# Reading a nanobody interface with a TetR family regulator

The starting design was a nanobody (VHH) set against a mostly helical surface of its target, a bacterial transcriptional regulator of the TetR family.

Target sequence: MGLREEKKAKTKKRISDLATGLFIEKGFANVTVAEIAQKAEVSVPTLFNYFPTKESFVFDEETERERGFLDAVLNRKKGTSILDALLDHGLKSSAFKPEYLNNSGSFRELVQSTPELSAYERQLSMRYEKSLADVLQKEASKKLQRAQAEAIARFLLDAFYRAIDSSNPKATLVSLFKLIKEGWDE

Starting nanobody: QWQLVESGGGLVQAGGSLRLSCTASGFTLSDAYVGWYRQTAGNEREWVAFIFDETTTDYADSVKGRFTISRDNAKNTVYLQMNSLKPEDTAVYYCAAIVFLGFPFRSYKQYWGQGTPVTVSS

The predicted pose of the binder on its target:
Amino acid sequence: MGLREEKKAKTKKRISDLATGLFIEKGFANVTVAEIAQKAEVSVPTLFNYFPTKESFVFDEETERERGFLDAVLNRKKGTSILDALLDHGLKSSAFKPEYLNNSGSFRELVQSTPELSAYERQLSMRYEKSLADVLQKEASKKLQRAQAEAIARFLLDAFYRAIDSSNPKATLVSLFKLIKEGWDE
Amino acid sequence: QWQLVESGGGLVQAGGSLRLSCTASGFTLSDAYVGWYRQTAGNEREWVAFIFDETTTDYADSVKGRFTISRDNAKNTVYLQMNSLKPEDTAVYYCAAIVFLGFPFRSYKQYWGQGTPVTVSS
């Protein structure tokens, strides 16, 4: 990443964090794009260059997150299973660190209480499912049918979402990965 | 391991001034979205002011021109300078910090202090 792209990424993150803070404080519907532009000291057209919709302010780094879990599979060490690589990737998340567990405030609360954000998140989830399924079909040692790859991808992405919202995120994630690894038969 | 502590509250006469401090330990405030809130008995918490970076601030209409929020990153502290205090400014003042976490899924962590009471006598 060049210096120009690094500076652009930092500016984008700053604006996303500011907007998300305002949404958490005031409610999504009560914050306008114009207010975000004014407070960020940028023009509204500049904001739309970074964020095509109001919902997209909340989901900054969506492409980077996608690249992250795809690369966890693609760049895994030899001998490491796809499941183990994705589990390790998830467990390294700052959201799973002990100092961030059991505190007030949740990204899930903002998104789940806001229909527009819930709908946007569902679209991202479908995009991630497709791209992860593509990588699973490419990387699996045994041939996967497309439907199998999509089902596995959906389960794995859902496991991350469920674990983050649970009372014990690490244990839940490990348990859900164990479920798919062993296969359920009662 | 983390802590957010308010200080500087107390009793002051109307027209007087107080400076509240909000100091973090165990995490960094420099990139956090930090707000001041206040609560009177029987009411919901009311937003007072926020600061995001060095220059991004805003205030509730009821305190504009009287209150100033600022940040000292070397001390990991956010201040609320309260001037021209009125009896209706009497409340317990809370600071809260939102730290944004980006990997592998976007999330945030919110920290609250325990509050510092401010009483403005007429």

Numbering runs sequentially along each chain, with no antibody scheme, and residues belong to the nanobody unless marked as the target's.

Y33 of CDR1 and framework residues Y37 and W47 gathered around target E25. CDR2 covered target L18, flanked by salt bridges to target R14 and K39. CDR3 reached across both polar and hydrophobic surface, from target D17 and I24 to target F107, F160 and Y161.

Every structure and outcome here reflects a computed prediction, not a laboratory measurement. Each variant was compared with the reference, the best design up to that point.

## 1. F50Q

F50Q, in CDR2, was predicted to be tolerated, and the starting design remained the reference. The phenylalanine had rested against target L18, L22 and K39, whereas glutamine found no lasting partner. Losing that packing at no evident cost suggested that the ring contributed less than its contacts implied.

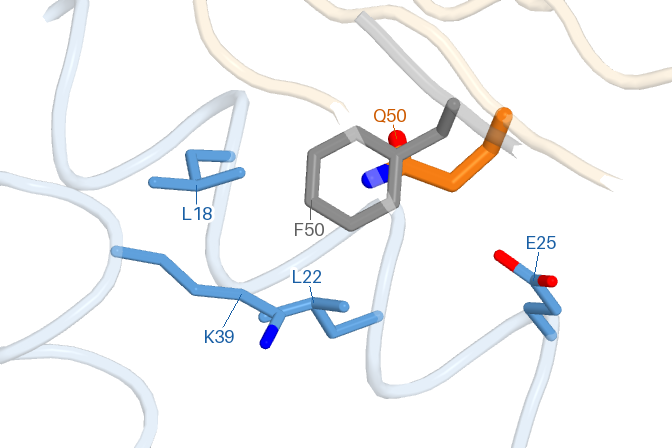
F50Q beside target L18, L22, E25 and K39, with the old side chain gray, the new one orange and target residues blue. Dashes in these pictures mark polar contacts in a single prediction; some don't hold up in repeat predictions, and the text doesn't count them.

## 2. D58W

With D58W in CDR2, the nanobody was predicted to bind worse. Aspartate had formed a salt bridge with target K39, despite lying near the negative charge of target E35. The variant could not be placed reliably, so the cause was uncertain: either losing the charge pair or adding a bulky ring could have been responsible.

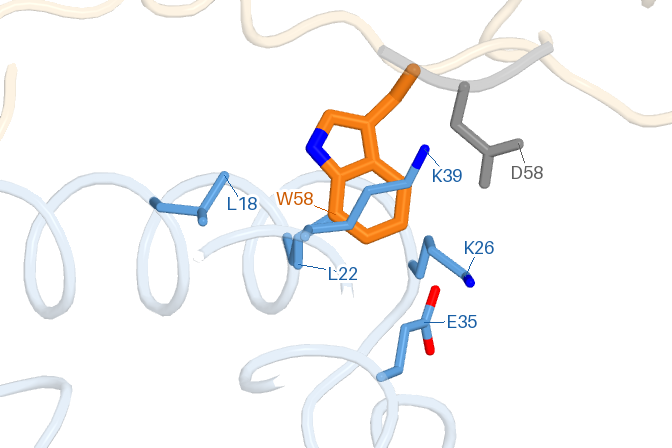
D58W among target L18, L22, K26, E35 and K39.

## 3. R106K

Predicted affinity rose with R106K in CDR3, and this variant became the reference. Arginine had formed a hydrogen bond to target S16 and a salt bridge to target D17, but also lay close to the positive target R65.

Lysine kept both bonds, added a salt bridge to target D60 and fitted against target T20, V58 and F107, though it gave up a hydrogen bond to the target V58 backbone. The smaller cation probably suited the site because it reached both carboxylates while avoiding the like charge.

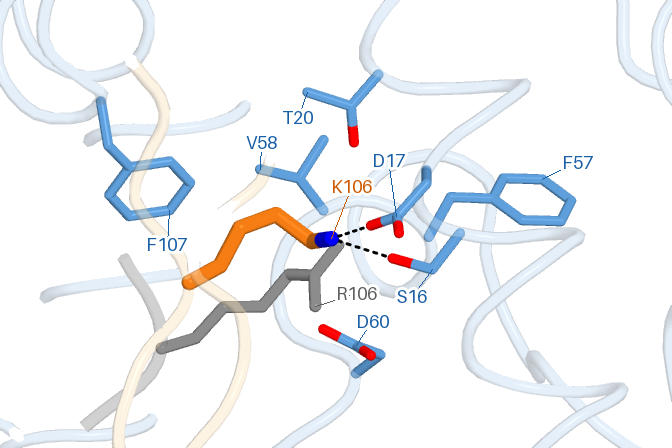
R106K with target S16, D17, T20, V58, D60 and F107.

## 4. F52W and K106L

Combining F52W in CDR2 with K106L in CDR3 was predicted to be severely damaging. No dependable binding arrangement emerged. In the reference, F52 had lain against target R14, D17 and L18, while K106 paired with target D17 and D60. Leucine could not supply those salt bridges, and tryptophan may have crowded its site, but the two effects could not be separated.

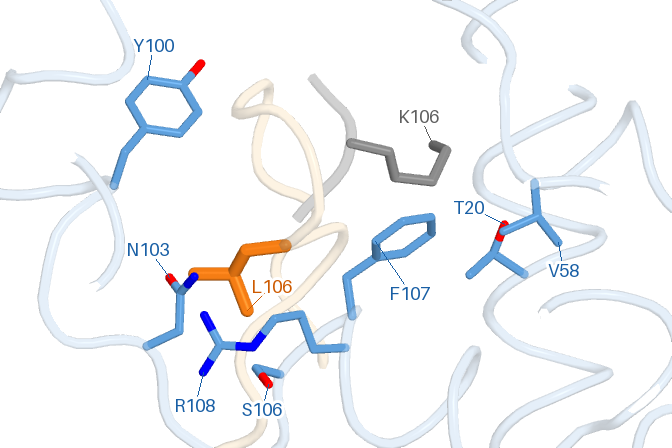
K106L, with the variant laid onto the reference pose, near target T20, V58, Y100 and F107.

## 5. F52R

Predicted affinity fell sharply with F52R alone. The phenyl ring had covered target L18 and the neighboring target R14 and D17, and the variant's position on the target was too uncertain to assign new contacts. Arginine plausibly removed a flat hydrophobic surface while bringing positive charge close to target R14.

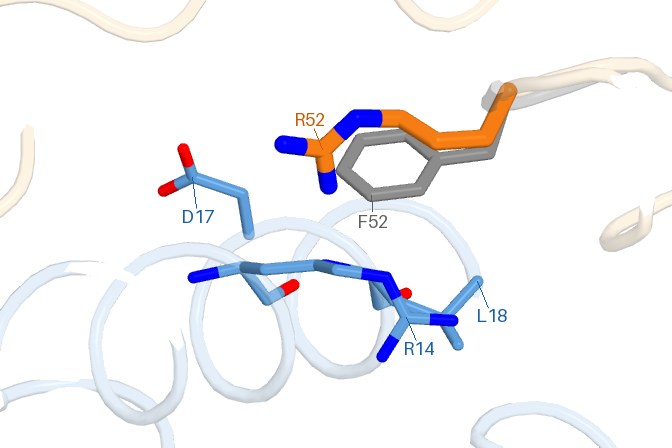
F52R, superimposed on the reference pose, beside target R14, D17 and L18.

## 6. K106S

The K106S variant was predicted to bind worse. Serine made a hydrogen bond to target D60, but lysine's salt bridges disappeared, as did its packing against target T20, V58 and F107. A short, neutral side chain apparently could not replace the combination of reach and charge.

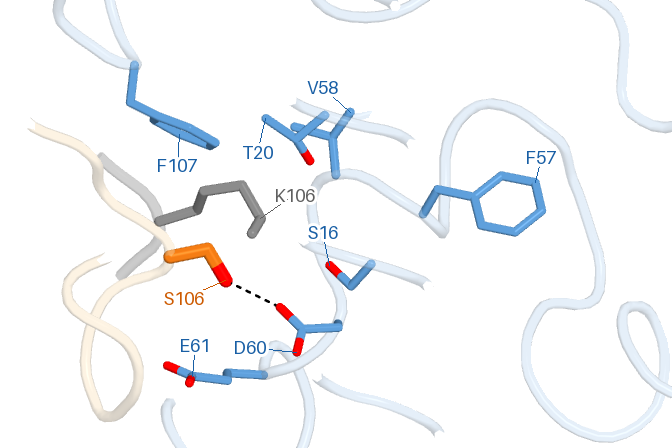
K106S with target S16, T20, V58, D60 and F107.

## 7. K106N and Y108L

Together, the CDR3 mutations K106N and Y108L were predicted to be damaging. Asparagine formed hydrogen bonds to target R65 and the target V58 backbone, but no salt bridges. Leucine retained tyrosine's packing against target I24, S106 and F107 without its hydrogen bond, and the nanobody shifted. Losing the charge at 106 was a likely contributor, as with serine, although the share due to Y108L remained unknown.

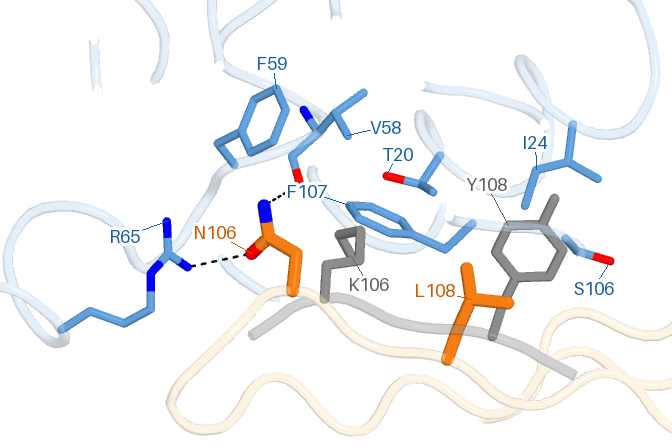
K106N and Y108L among target I24, V58, F59, R65, S106 and F107.

## 8. F100N

Predicted affinity fell when CDR3 carried F100N. The ring had lain across target D17 and T20, whereas asparagine offered a hydrogen bond to target D17. The binder also moved, and F103 lost contacts with target E61, E64 and S94. The aromatic group may therefore have helped seat the loop in a way that a small polar group could not.

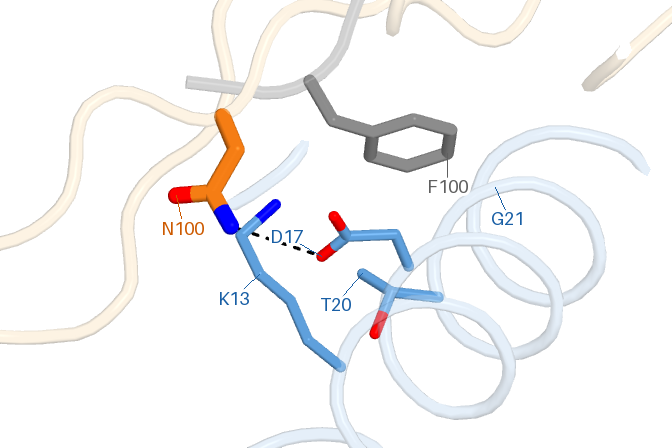
F100N beside target K13, D17, T20 and G21.

## 9. T56I

T56I, in CDR2, left predicted affinity essentially unchanged and was not carried forward. Isoleucine touched target L18 and K39 just as threonine had. Both side chains branch at the beta carbon, and that shared shape seemed sufficient with or without a hydroxyl.

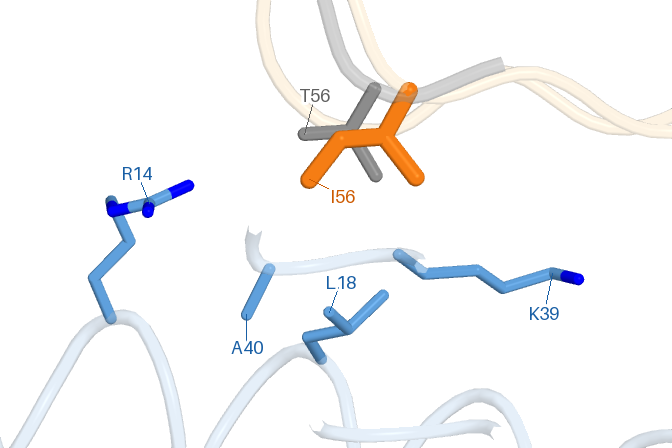
T56I with target R14, L18, K39 and A40.

## 10. F100V and G102N

A variant carrying F100V and G102N in CDR3 was predicted to bind far worse, and its placement on the target was unresolved. Valine removed the ring that had covered target D17 and T20. Asparagine added a side chain where glycine had only grazed target K13, E61 and Y100. Reduced packing, a disturbed loop shape or both could have explained the result.

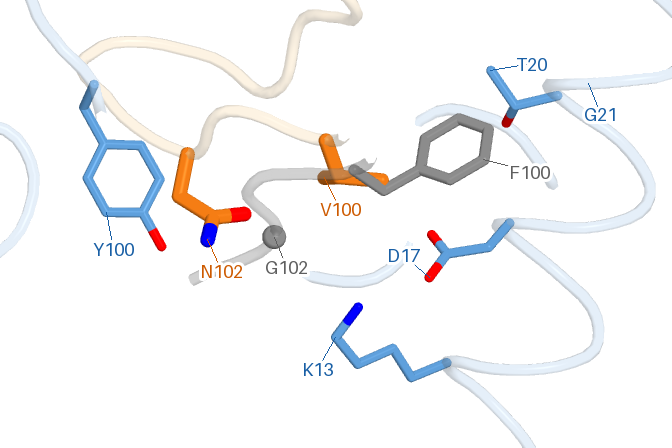
F100V and G102N, overlaid on the reference pose, near target K13, D17, T20 and Y100.

## 11. F103G

F103G, in CDR3, was predicted to be advantageous and joined R106K in the reference. Phenylalanine had leaned against target E61 and E64, with backbone hydrogen bonds to target S94 and Y100. Glycine merely brushed target E61, so the contacts alone did not explain the gain. Possibly the hydrophobic ring had been a poor match for acidic neighbors, or glycine let the loop turn more easily.

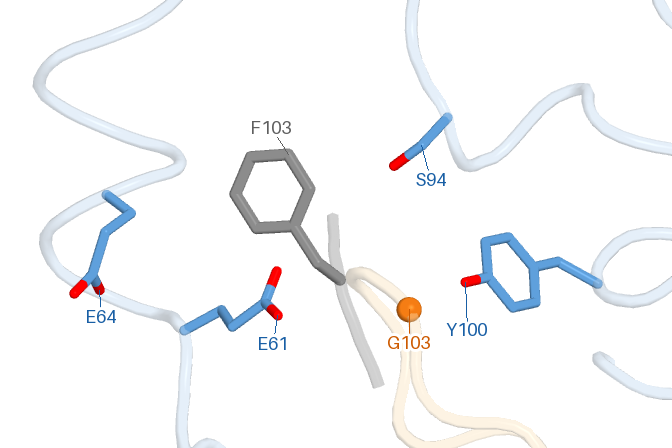
F103G beside target E61, E64, S94 and Y100.

## 12. S107Y and Y108F

With S107Y and Y108F in CDR3, the nanobody was predicted to bind better, and both mutations entered the reference. Serine had touched only target Y100, while the new tyrosine also reached target S104 and F107. At position 108, phenylalanine preserved the packing against target I24, S106 and F107 but lost a hydrogen bond to the target S106 backbone. Broader aromatic packing was a plausible cause, though this variant alone could not divide the credit.

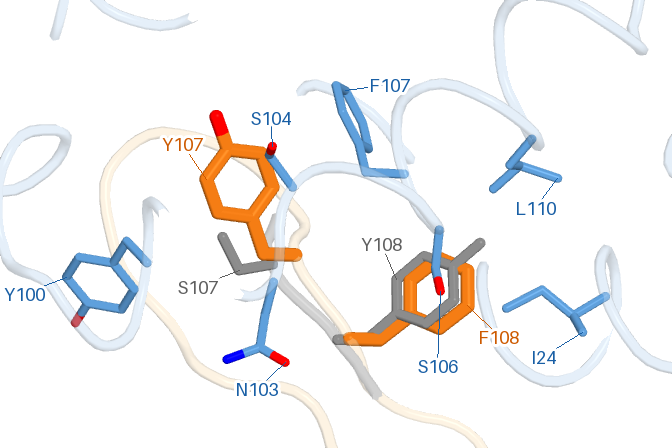
S107Y and Y108F among target I24, Y100, S104, S106 and F107.

## 13. F108Y

The reversal F108Y was predicted to be tolerated, with little change either way, so the reference kept F108. Tyrosine again lay against target I24 and S106 and regained hydrogen bonding to the latter. Since the hydroxyl made no evident difference, the preceding gain was most likely due to S107Y.

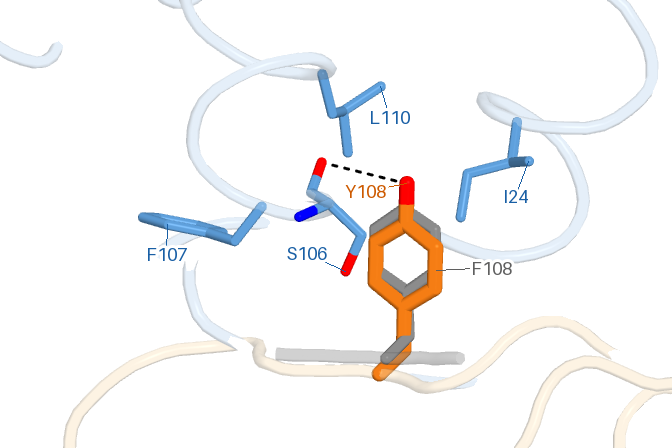
F108Y with target I24, S106, F107 and L110.

## 14. G102M

G102M was predicted to be highly damaging. Methionine packed against target K13, which glycine had scarcely reached. Elsewhere, however, Y33 lost its hydrogen bond to target E25, P104 lost target A95 and F105 lost target F107. Glycine was probably valuable for its small size or backbone freedom, a reading also consistent with the variant containing G102N.

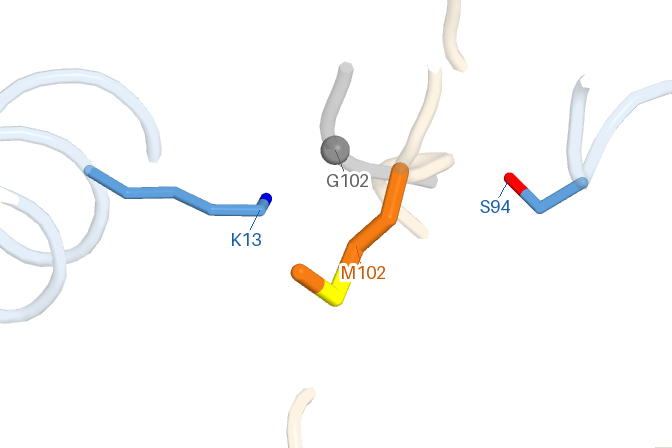
G102M near target K13 and S94, with the reference binder laid onto the variant's pose.

## 15. L101A and G103F

Predicted affinity fell steeply with L101A and G103F in CDR3. Alanine retained leucine's contact with target Y100 but no longer reached target N103. Where glycine had made only glancing contact, the restored phenylalanine met target R65 and H89, and nearby F105 lost target A95 and F107. G103F undid an earlier favorable mutation and probably contributed, but the cost of shortening L101 was not isolated.

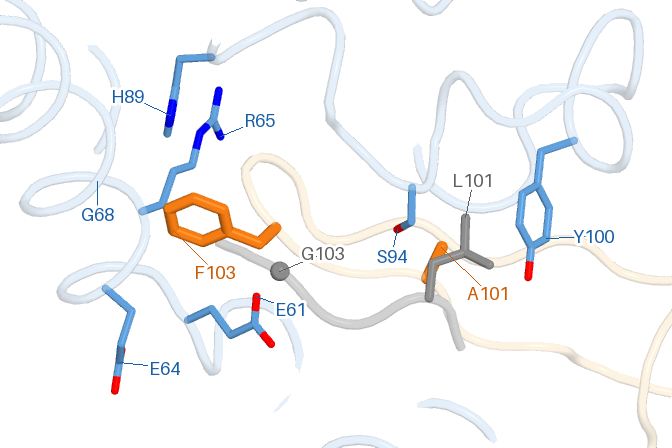
L101A and G103F near target E61, R65, H89 and Y100, with the reference binder superimposed on the variant's pose.

## 16. P104L

The CDR3 variant P104L was predicted to bind much worse. Proline had nestled against target R65, S94 and A95, with a backbone hydrogen bond to the arginine. Leucine instead met target F69, H89, G90 and F160 as the nanobody shifted, and both L101 and F105 lost packing. Proline's rigid ring may have held its neighbors in register, a role the new hydrophobic contacts apparently could not replace.

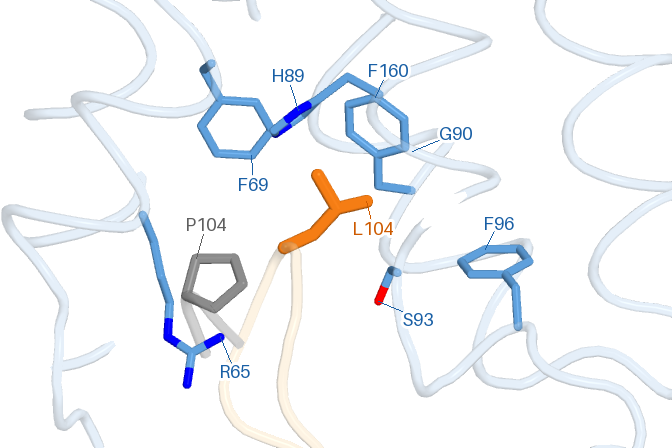
P104L among target R65, F69, H89, G90 and F160, with the reference binder overlaid on the variant's pose.

## 17. F105Y

F105Y, in CDR3, was predicted to bind about as well as the reference and was not adopted. Tyrosine stayed against target R65, A95, F160 and I164. It added a hydrogen bond to target R65 but lost phenylalanine's contacts with target F107 and Y161, changes that may have roughly canceled.

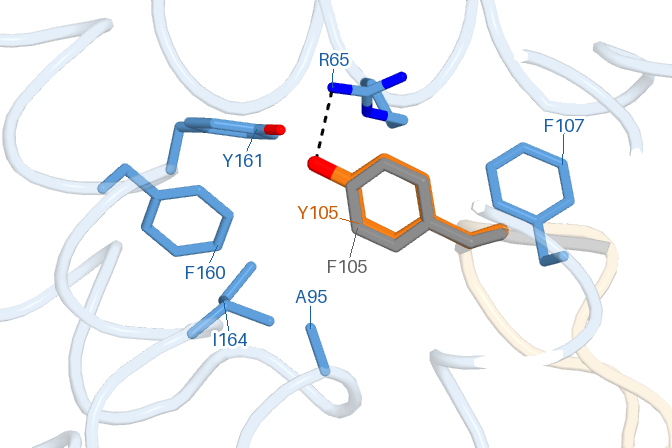
F105Y with target R65, A95, F107, F160, Y161 and I164.

## What this target wants from a binder

The best design overall was variant 12, carrying R106K, F103G, S107Y and Y108F. It was predicted to bind far better than the starting nanobody, and its interface was modeled with confidence.

Final nanobody: QWQLVESGGGLVQAGGSLRLSCTASGFTLSDAYVGWYRQTAGNEREWVAFIFDETTTDYADSVKGRFTISRDNAKNTVYLQMNSLKPEDTAVYYCAAIVFLGGPFKYFKQYWGQGTPVTVSS

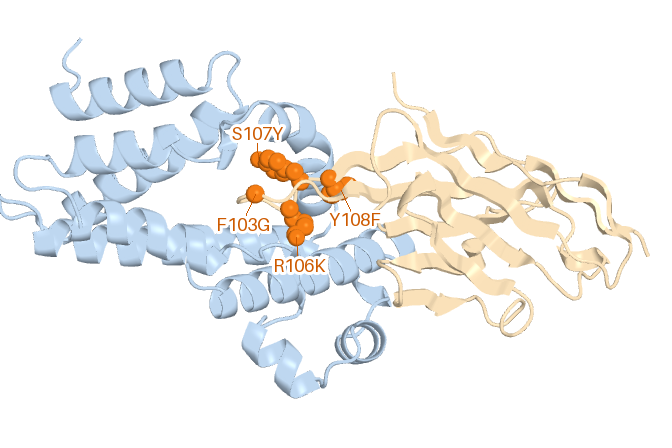
The final complex, with the target pale blue, the nanobody pale orange and side chains that differ from the start as orange spheres.

The predictions favored lysine at 106, between target D17 and D60, over arginine or the neutral residues tried. Around it, they favored aromatic packing: F100 against target D17 and T20, and Y107 against target Y100 and F107. Either phenylalanine or tyrosine served at 105, near target F160 and I164, and at 108, near target I24. Loop shape also appeared important, with glycine preferred at 102 and 103 and proline at 104.

Outside CDR3, the predictions favored keeping F52 over target L18 and the acidic D58 beside target K39, while positions 50 and 56 accepted the substitutions tried. Y33, Y37 and W47 still surrounded target E25, and D53 still paired with target R14, though none was varied.

The changes to avoid, by these predictions, were removing the charge at 106, placing arginine at 52 or tryptophan at 58, shrinking the ring at 100, and adding bulk at 102 to 104, even where that created new contacts.